Nanobody design against a uL23 domain-containing protein

A phenylalanine on a helix is the most distinctive residue of this site on the target, a eukaryotic large ribosomal subunit protein uL23 N-terminal domain-containing protein. All structures and binding effects described here were computed, not measured.

Target: MAPKPAAKVTKGAKDKKADVTAKAKKAALANKKGTAGKSAIKIRTKVHFFRPKTRTYKRDPLYARRSAPRLNKLDHFAVIKFPLTTESAMKKIEDNNTLVFIVETRANKSQIKAAVRKLYEIQADKINTLIRPDGSKKAYVRLTSDYDALDVANKIGII

Starting nanobody: DVQLVESGGGLVQPGGSLRLSCAASGFISGINKEGWFRQAPGKEREFIGAIFVETGVTYYEVSEKGRFTISRDNSKNTLYLQMNSLRPEDTAVYYCAALTLYSGPYSERYWGQGTLVTVSS

Predicted starting complex, target first:
Amino acid sequence: MAPKPAAKVTKGAKDKKADVTAKAKKAALANKKGTAGKSAIKIRTKVHFFRPKTRTYKRDPLYARRSAPRLNKLDHFAVIKFPLTTESAMKKIEDNNTLVFIVETRANKSQIKAAVRKLYEIQADKINTLIRPDGSKKAYVRLTSDYDALDVANKIGII
Amino acid sequence: DVQLVESGGGLVQPGGSLRLSCAASGFISGINKEGWFRQAPGKEREFIGAIFVETGVTYYEVSEKGRFTISRDNSKNTLYLQMNSLRPEDTAVYYCAALTLYSGPYSERYWGQGTLVTVSS
């Protein structure tokens, strides 16, 4: 057996020098060819089945999925239920530039952001939501630096 | 259930004023806020403004600020919409809406039957 390249330094006859030379030529040839002599098909020897990648097509529909538009049941009127005026909510207004609302449980953060923008003419930076023990959704709406939550709270009558 | 009945609609000349009323009945103790919407022919129903029943705080759709005023008489459970400087584009069916809060996660919206306001000479 010819030793590996590092093992080619073993003692020996002229055959070891020829073997090292042959490996050097093989390595040089691999550098020249790059990927030209390699198969496009990867042989996988694991027991696990890998699903073949198949051709996919861009969806090109012949008709609309819906013939009539849906009504928006979660509009700005329905999404925002009321603002909270608790001590902790007031601290959020003062310290974190954040308004606290009770919102419709079915509303997502995008709907809350749109509702606050539409109703109070403010831009939210980040919205965190949680479900209170009574089942209602509380939203912490942090305003962008362009808006002061204390001023907005005064305008909407929280304070 | 909450029942809402609008009144006060009719024909008015451009530049005129009109006051709409919405009387609430039924399960009125659960009403959290009330609001006004309108629907012009061939258009989607659009929000005008609302009032939080407990606090009396109002808010309005941005495009309608200045001409329309919402108020509520809590003793009569009646919502009002004062419309001033009316224009022909204000011609629509005006709807009253209420949002109720129930115990738990649900709120429900109730609509009135609508009252027609026509602005034309």

In sequential numbering along each chain, that phenylalanine was target F77, initially surrounded by binder K33, F37, F47, A50, A97, L99 and R109. Every edit was made in the binder, on the best design so far, called the template. Edits were carried forward only where stated.

The first mutant was A97Y+R109G, in CDR3. Both original residues touched target F77, and R109 also formed a salt bridge with target D75 and a hydrogen bond to the target K73 backbone. The binder bearing these edits was predicted to underperform the template by far. No reliable pose emerged; crowding by tyrosine, loss of the arginine, or both may have been responsible.

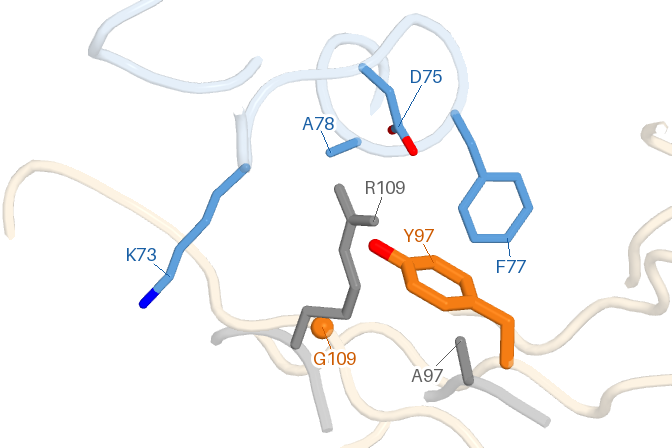
A97Y+R109G near target K73, D75, F77 and A78, with old side chains gray, new ones orange and target residues blue. These views use one predicted model apiece and draw its polar contacts as dashes; the description keeps to bonds found in a majority of the models.

P105A replaced a CDR3 proline that lay against target T105 and hydrogen-bonded to it through the backbone. After this edit, the binder was expected to bind about as before. Alanine traded the packing for an additional backbone hydrogen bond to the same residue, perhaps an even exchange.

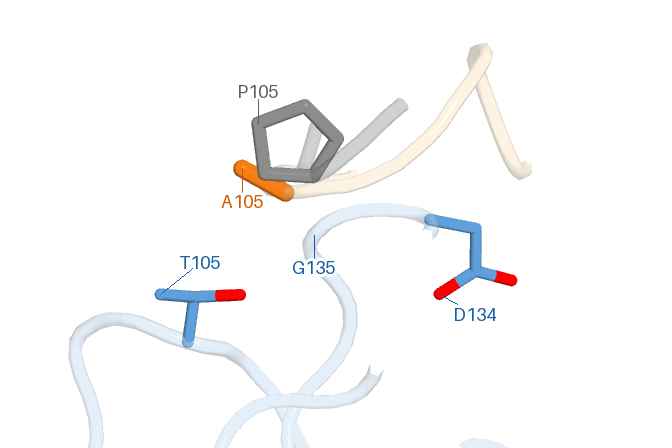
P105A beside target T105, D134 and G135.

A97I enlarged the alanine touching target F77. With this edit, predicted affinity fell. Isoleucine still touched the ring, but binder R109 no longer did, and binder N32 lost its hydrogen bond to the target K81 backbone. Despite new contacts with target A78 and G135, the extra bulk probably disturbed the fit.

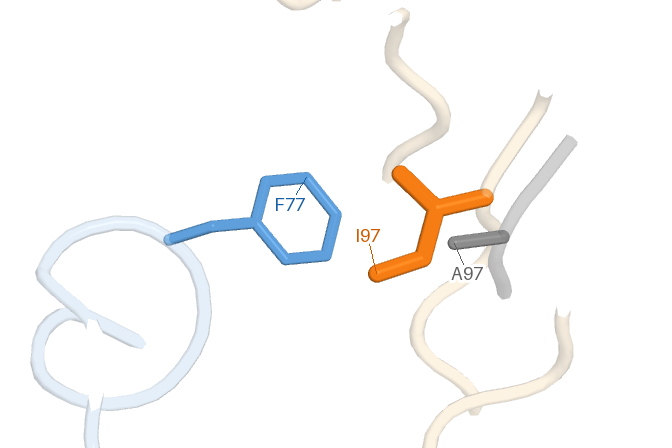
A97I beside target F77.

V57F changed a CDR2 valine that only grazed target I156 and G157. Following the edit, the modelled complex showed improved binding, and this mutant became the template. Phenylalanine rested against target Y120, K155 and I156, suggesting that its ring covered nonpolar helical surface beyond the reach of valine.

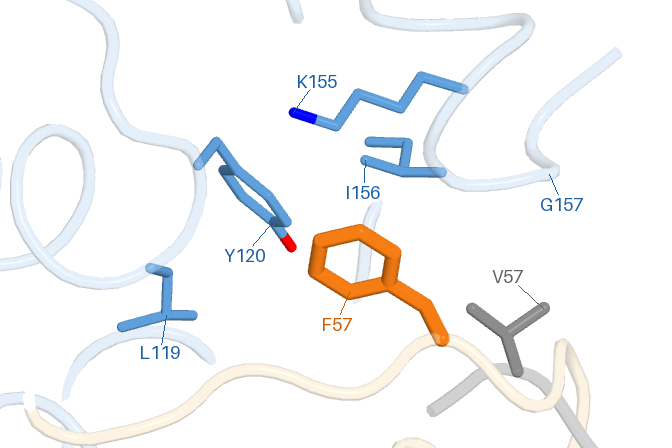
V57F among target L119, Y120, K155, I156 and G157.

S107N replaced the CDR3 serine that hydrogen-bonded to target E104. In simulations, this mutant bound far less favorably than the template. It could not be placed with confidence. Asparagine also forms hydrogen bonds, so the particular length and geometry of serine may have mattered.

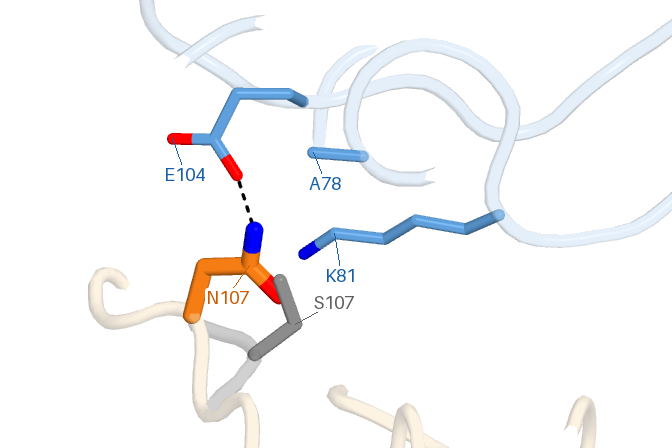
S107N near target A78, K81 and E104.

L99W+P105L altered two CDR3 residues, the leucine touching target F77 and the proline now resting on target G135. In predicted binding, the pair was a large step backward. The complex had no dependable pose. Either larger side chain could have crowded the interface.

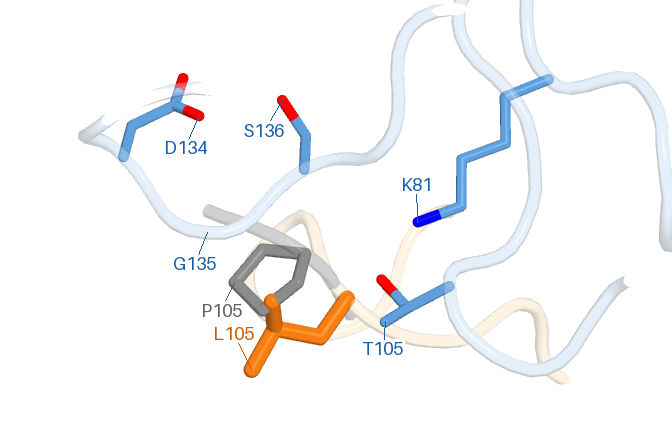
P105L near target K81, T105 and G135.

K33I+A97I changed two neighbors of target F77, of which K33, in CDR1, also hydrogen-bonded to the backbone of target F77 and I80. The binder bearing both edits greatly underperformed the template in the predictions. Its placement was uncertain. Isoleucine cannot make the lysine's side-chain hydrogen bonds, which plausibly compounded the earlier cost of A97I.

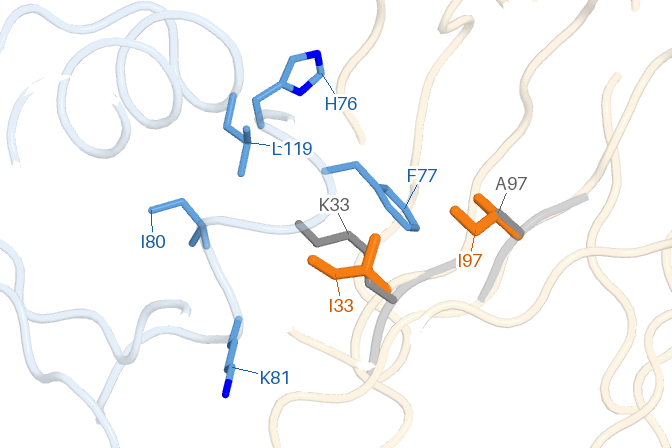
K33I+A97I laid onto the earlier design's pose, near target H76, F77 and I80.

S107W put a large aromatic group in place of the serine bonded to target E104. After this edit, the binder was expected to bind more loosely. Tryptophan instead hydrogen-bonded to the target A78 backbone and leaned on target K81. It apparently shifted the interface, since binder N32, F52 and R109 lost contacts with target K81, L119 and F77, respectively.

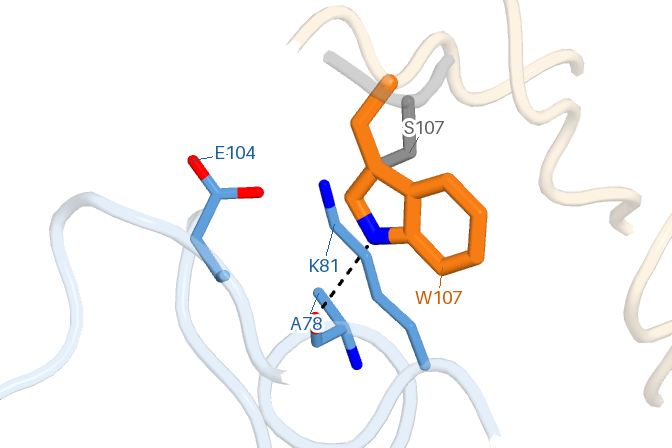
S107W near target A78, K81 and E104.

S107R exchanged the same serine, the partner of target E104, for a positively charged residue. With arginine there, computed affinity dropped steeply. No trustworthy pose was found despite the complementary charge. Size alone did not explain this, because tryptophan had cost less.

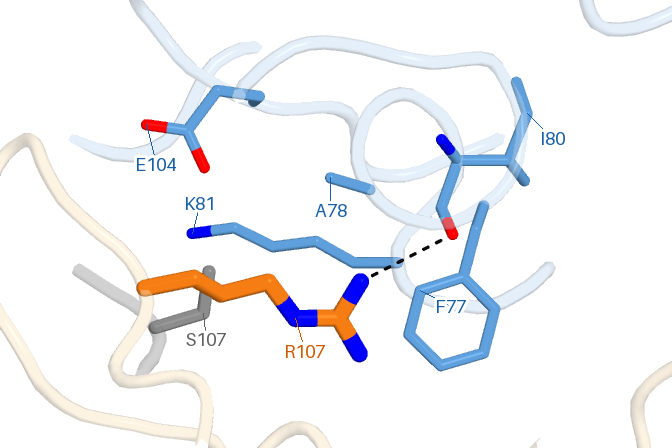
S107R near target F77, K81 and E104.

F57A+G104P removed the ring lying on target Y120, K155 and I156 and replaced a CDR3 glycine that skimmed target K81, D134 and S136. Following these edits, the modelled complex showed impaired binding. Proline met target D134, but alanine scarcely reached target I156, and binder F52 moved from target L119 to P83. Loss of the ring was a plausible cause, though it was not isolated.

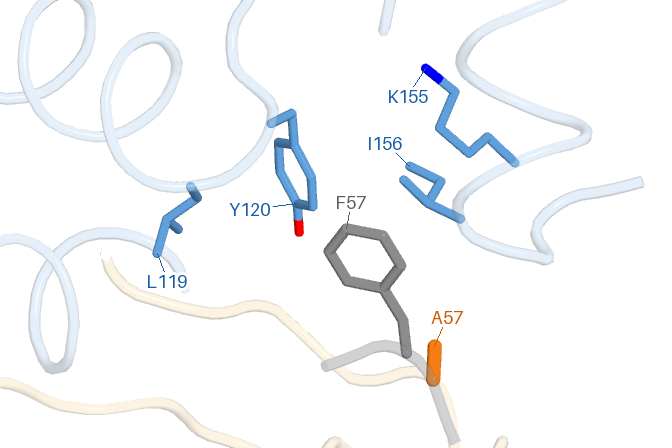
F57A among target L119, Y120, K155 and I156.

Y59F+R109K made conservative changes to the CDR2 tyrosine on target L119 and the arginine engaging target K73, D75 and F77. In simulations, this mutant bound much less favorably than the template. It yielded no credible pose. Lysine kept the charge, so arginine's flat, multiply bonding end group, the tyrosine hydroxyl, or both probably mattered.

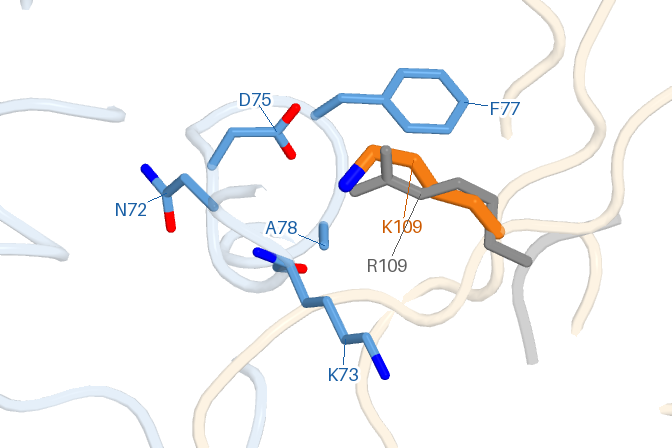
R109K laid onto the earlier design's pose, near target K73, D75 and F77.

L99Y changed only the leucine against target F77. In terms of predicted binding, it was a major setback. The binder's position was unresolved, as with the mutant containing L99W, suggesting that this side of the pocket had no room for a large ring.

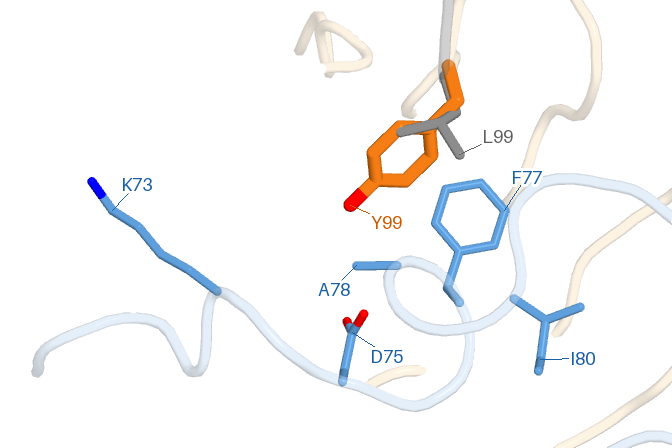
L99Y near target D75, F77, A78 and I80.

A97K put lysine where alanine touched target F77. The binder bearing it was predicted to fall far short of the template. No convincing pose remained. A long, charged side chain presumably suited this tight, nonpolar space even less than isoleucine had.

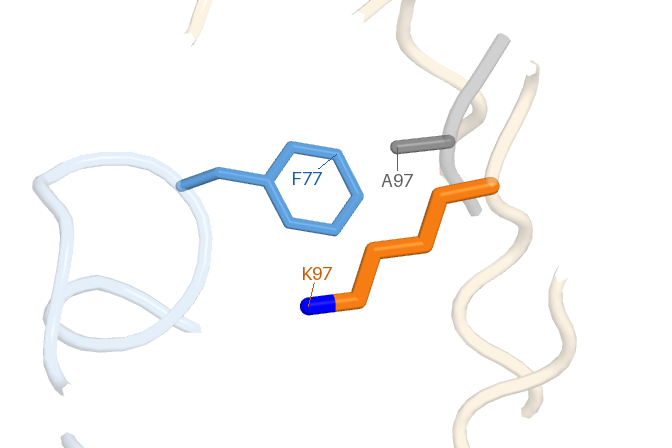
A97K beside target F77.

P105M+R109E replaced the proline on target G135 and the arginine contacting target K73, D75 and F77. After these edits, the binder was expected to bind far more loosely. Its contacts could not be reliably assigned. Glutamate may have repelled target D75, although methionine could have contributed.

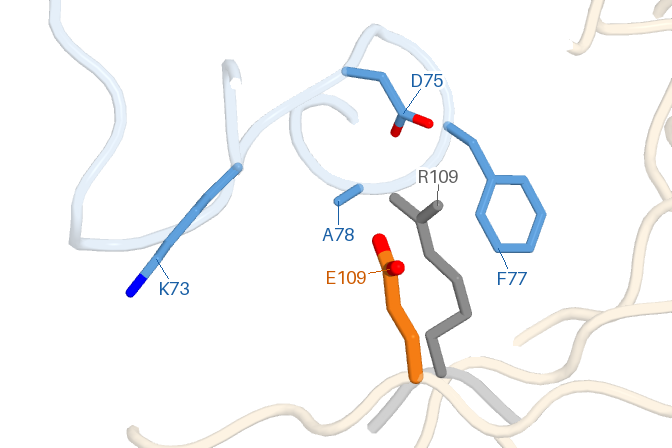
R109E near target K73, D75, F77 and A78.

F57A+P105T changed the ring on target Y120, K155 and I156 along with the proline on target G135. With both edits, predicted affinity declined. Alanine merely brushed target I156, threonine hardly reached target K81 and T105, and binder F52 left target L119. Poorer packing at either edited position could explain the decline.

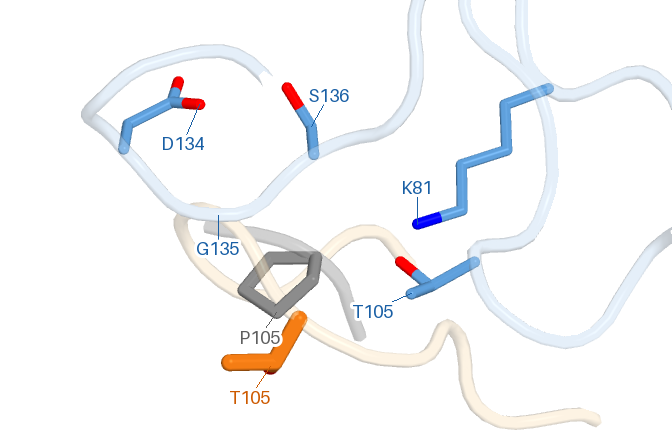
P105T near target K81, T105 and G135.

G104P+P105A moved the loop's proline back one position. The old glycine had only skimmed target K81, D134 and S136, while the old proline touched target G135. Following these edits, the modelled complex showed improved binding, and this mutant became the template. Binder P104 lay against target D134 and binder A105 against target G135 and S136, although binder R109 lost its hydrogen bond to target K73. Proline may have stiffened the loop while alanine let it settle closer, but neither edit was tried alone on this template.

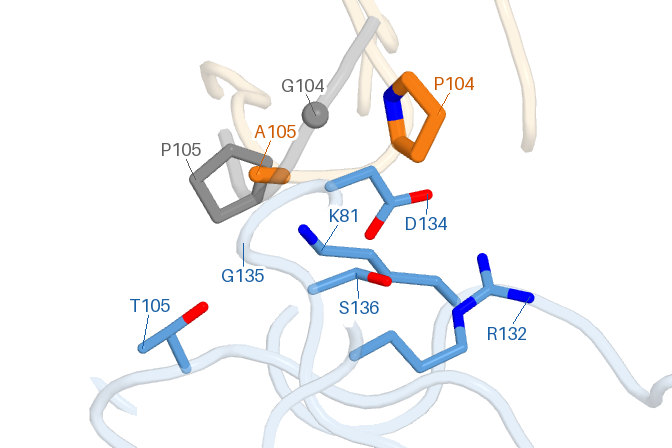
G104P+P105A beside target D134, G135 and S136.

K33I+Y59L replaced the lysine bonded to the backbone of target F77 and I80, and the tyrosine now touching target H76 and L119. In simulations, this mutant bound far less favorably than the template. Like the other mutant containing K33I, it lacked a reliable pose. That hinted at a need for the lysine, though losing the aromatic ring could also have hurt.

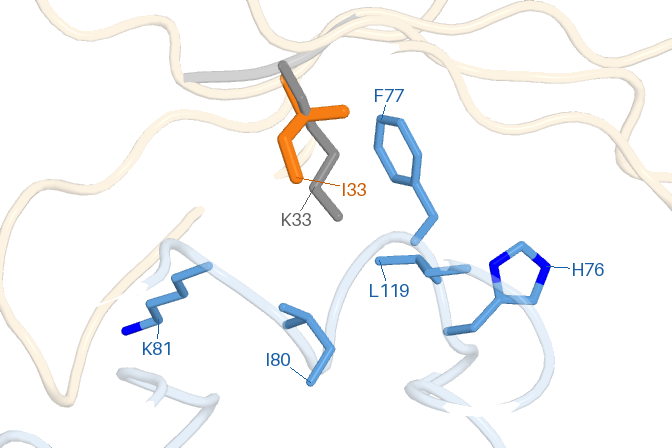
K33I laid onto the earlier design's pose, near target H76, F77 and I80.

A105T enlarged the alanine nestled against target G135 and S136. In predicted binding, it was a large step backward. Threonine left that surface and only grazed target K73, A78 and R106, while binder F52 and L101 lost target L119 and K81, respectively. Its branched side chain probably fitted poorly where alanine and proline had sat, displacing the binder.

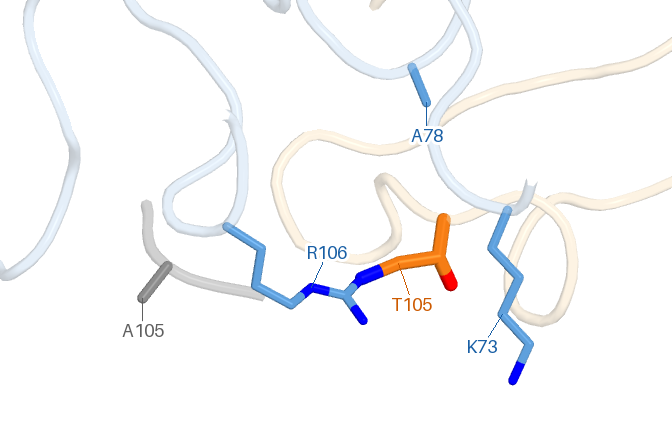
A105T, with the old binder laid onto the new pose, near target K73, A78 and R106.

The best design carried V57F+G104P+P105A. It was predicted to bind far better than the starting nanobody, with moderate confidence in the modelled interface.

Final nanobody: DVQLVESGGGLVQPGGSLRLSCAASGFISGINKEGWFRQAPGKEREFIGAIFVETGFTYYEVSEKGRFTISRDNSKNTLYLQMNSLRPEDTAVYYCAALTLYSPAYSERYWGQGTLVTVSS

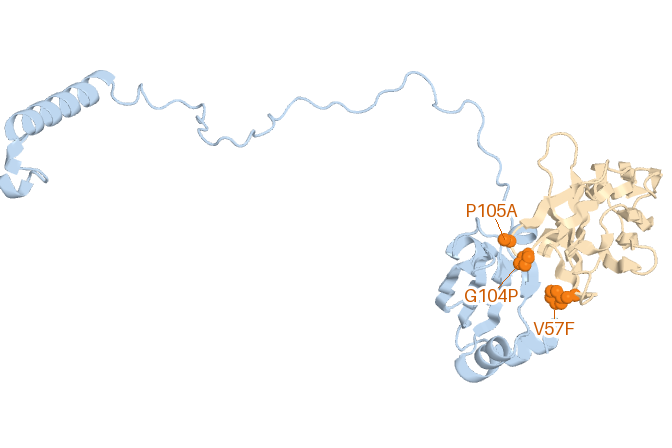
The whole final complex, with the target pale blue, the binder pale orange and the V57F+G104P+P105A side chains as orange spheres.

The predictions favored a snug pocket around target F77, built from small binder A50 and A97, aliphatic L99 and aromatic F37. At its rim, they favored binder K33 bonding to the target backbone and binder R109 pairing with target D75, although those two were edited only in combinations. Further out, they favored aromatic binder F57 against target Y120 and I156, with binder Y59 retained against target H76 and L119, and the compact binder pair P104 and A105 along target D134 to S136. Serine outperformed every replacement at binder position 107, though its hydrogen bond was not among the final contacts. The binder changes they disfavored were bulk or charge at 97, a large ring at 99, threonine at 105, and combinations that removed K33, F57 or R109.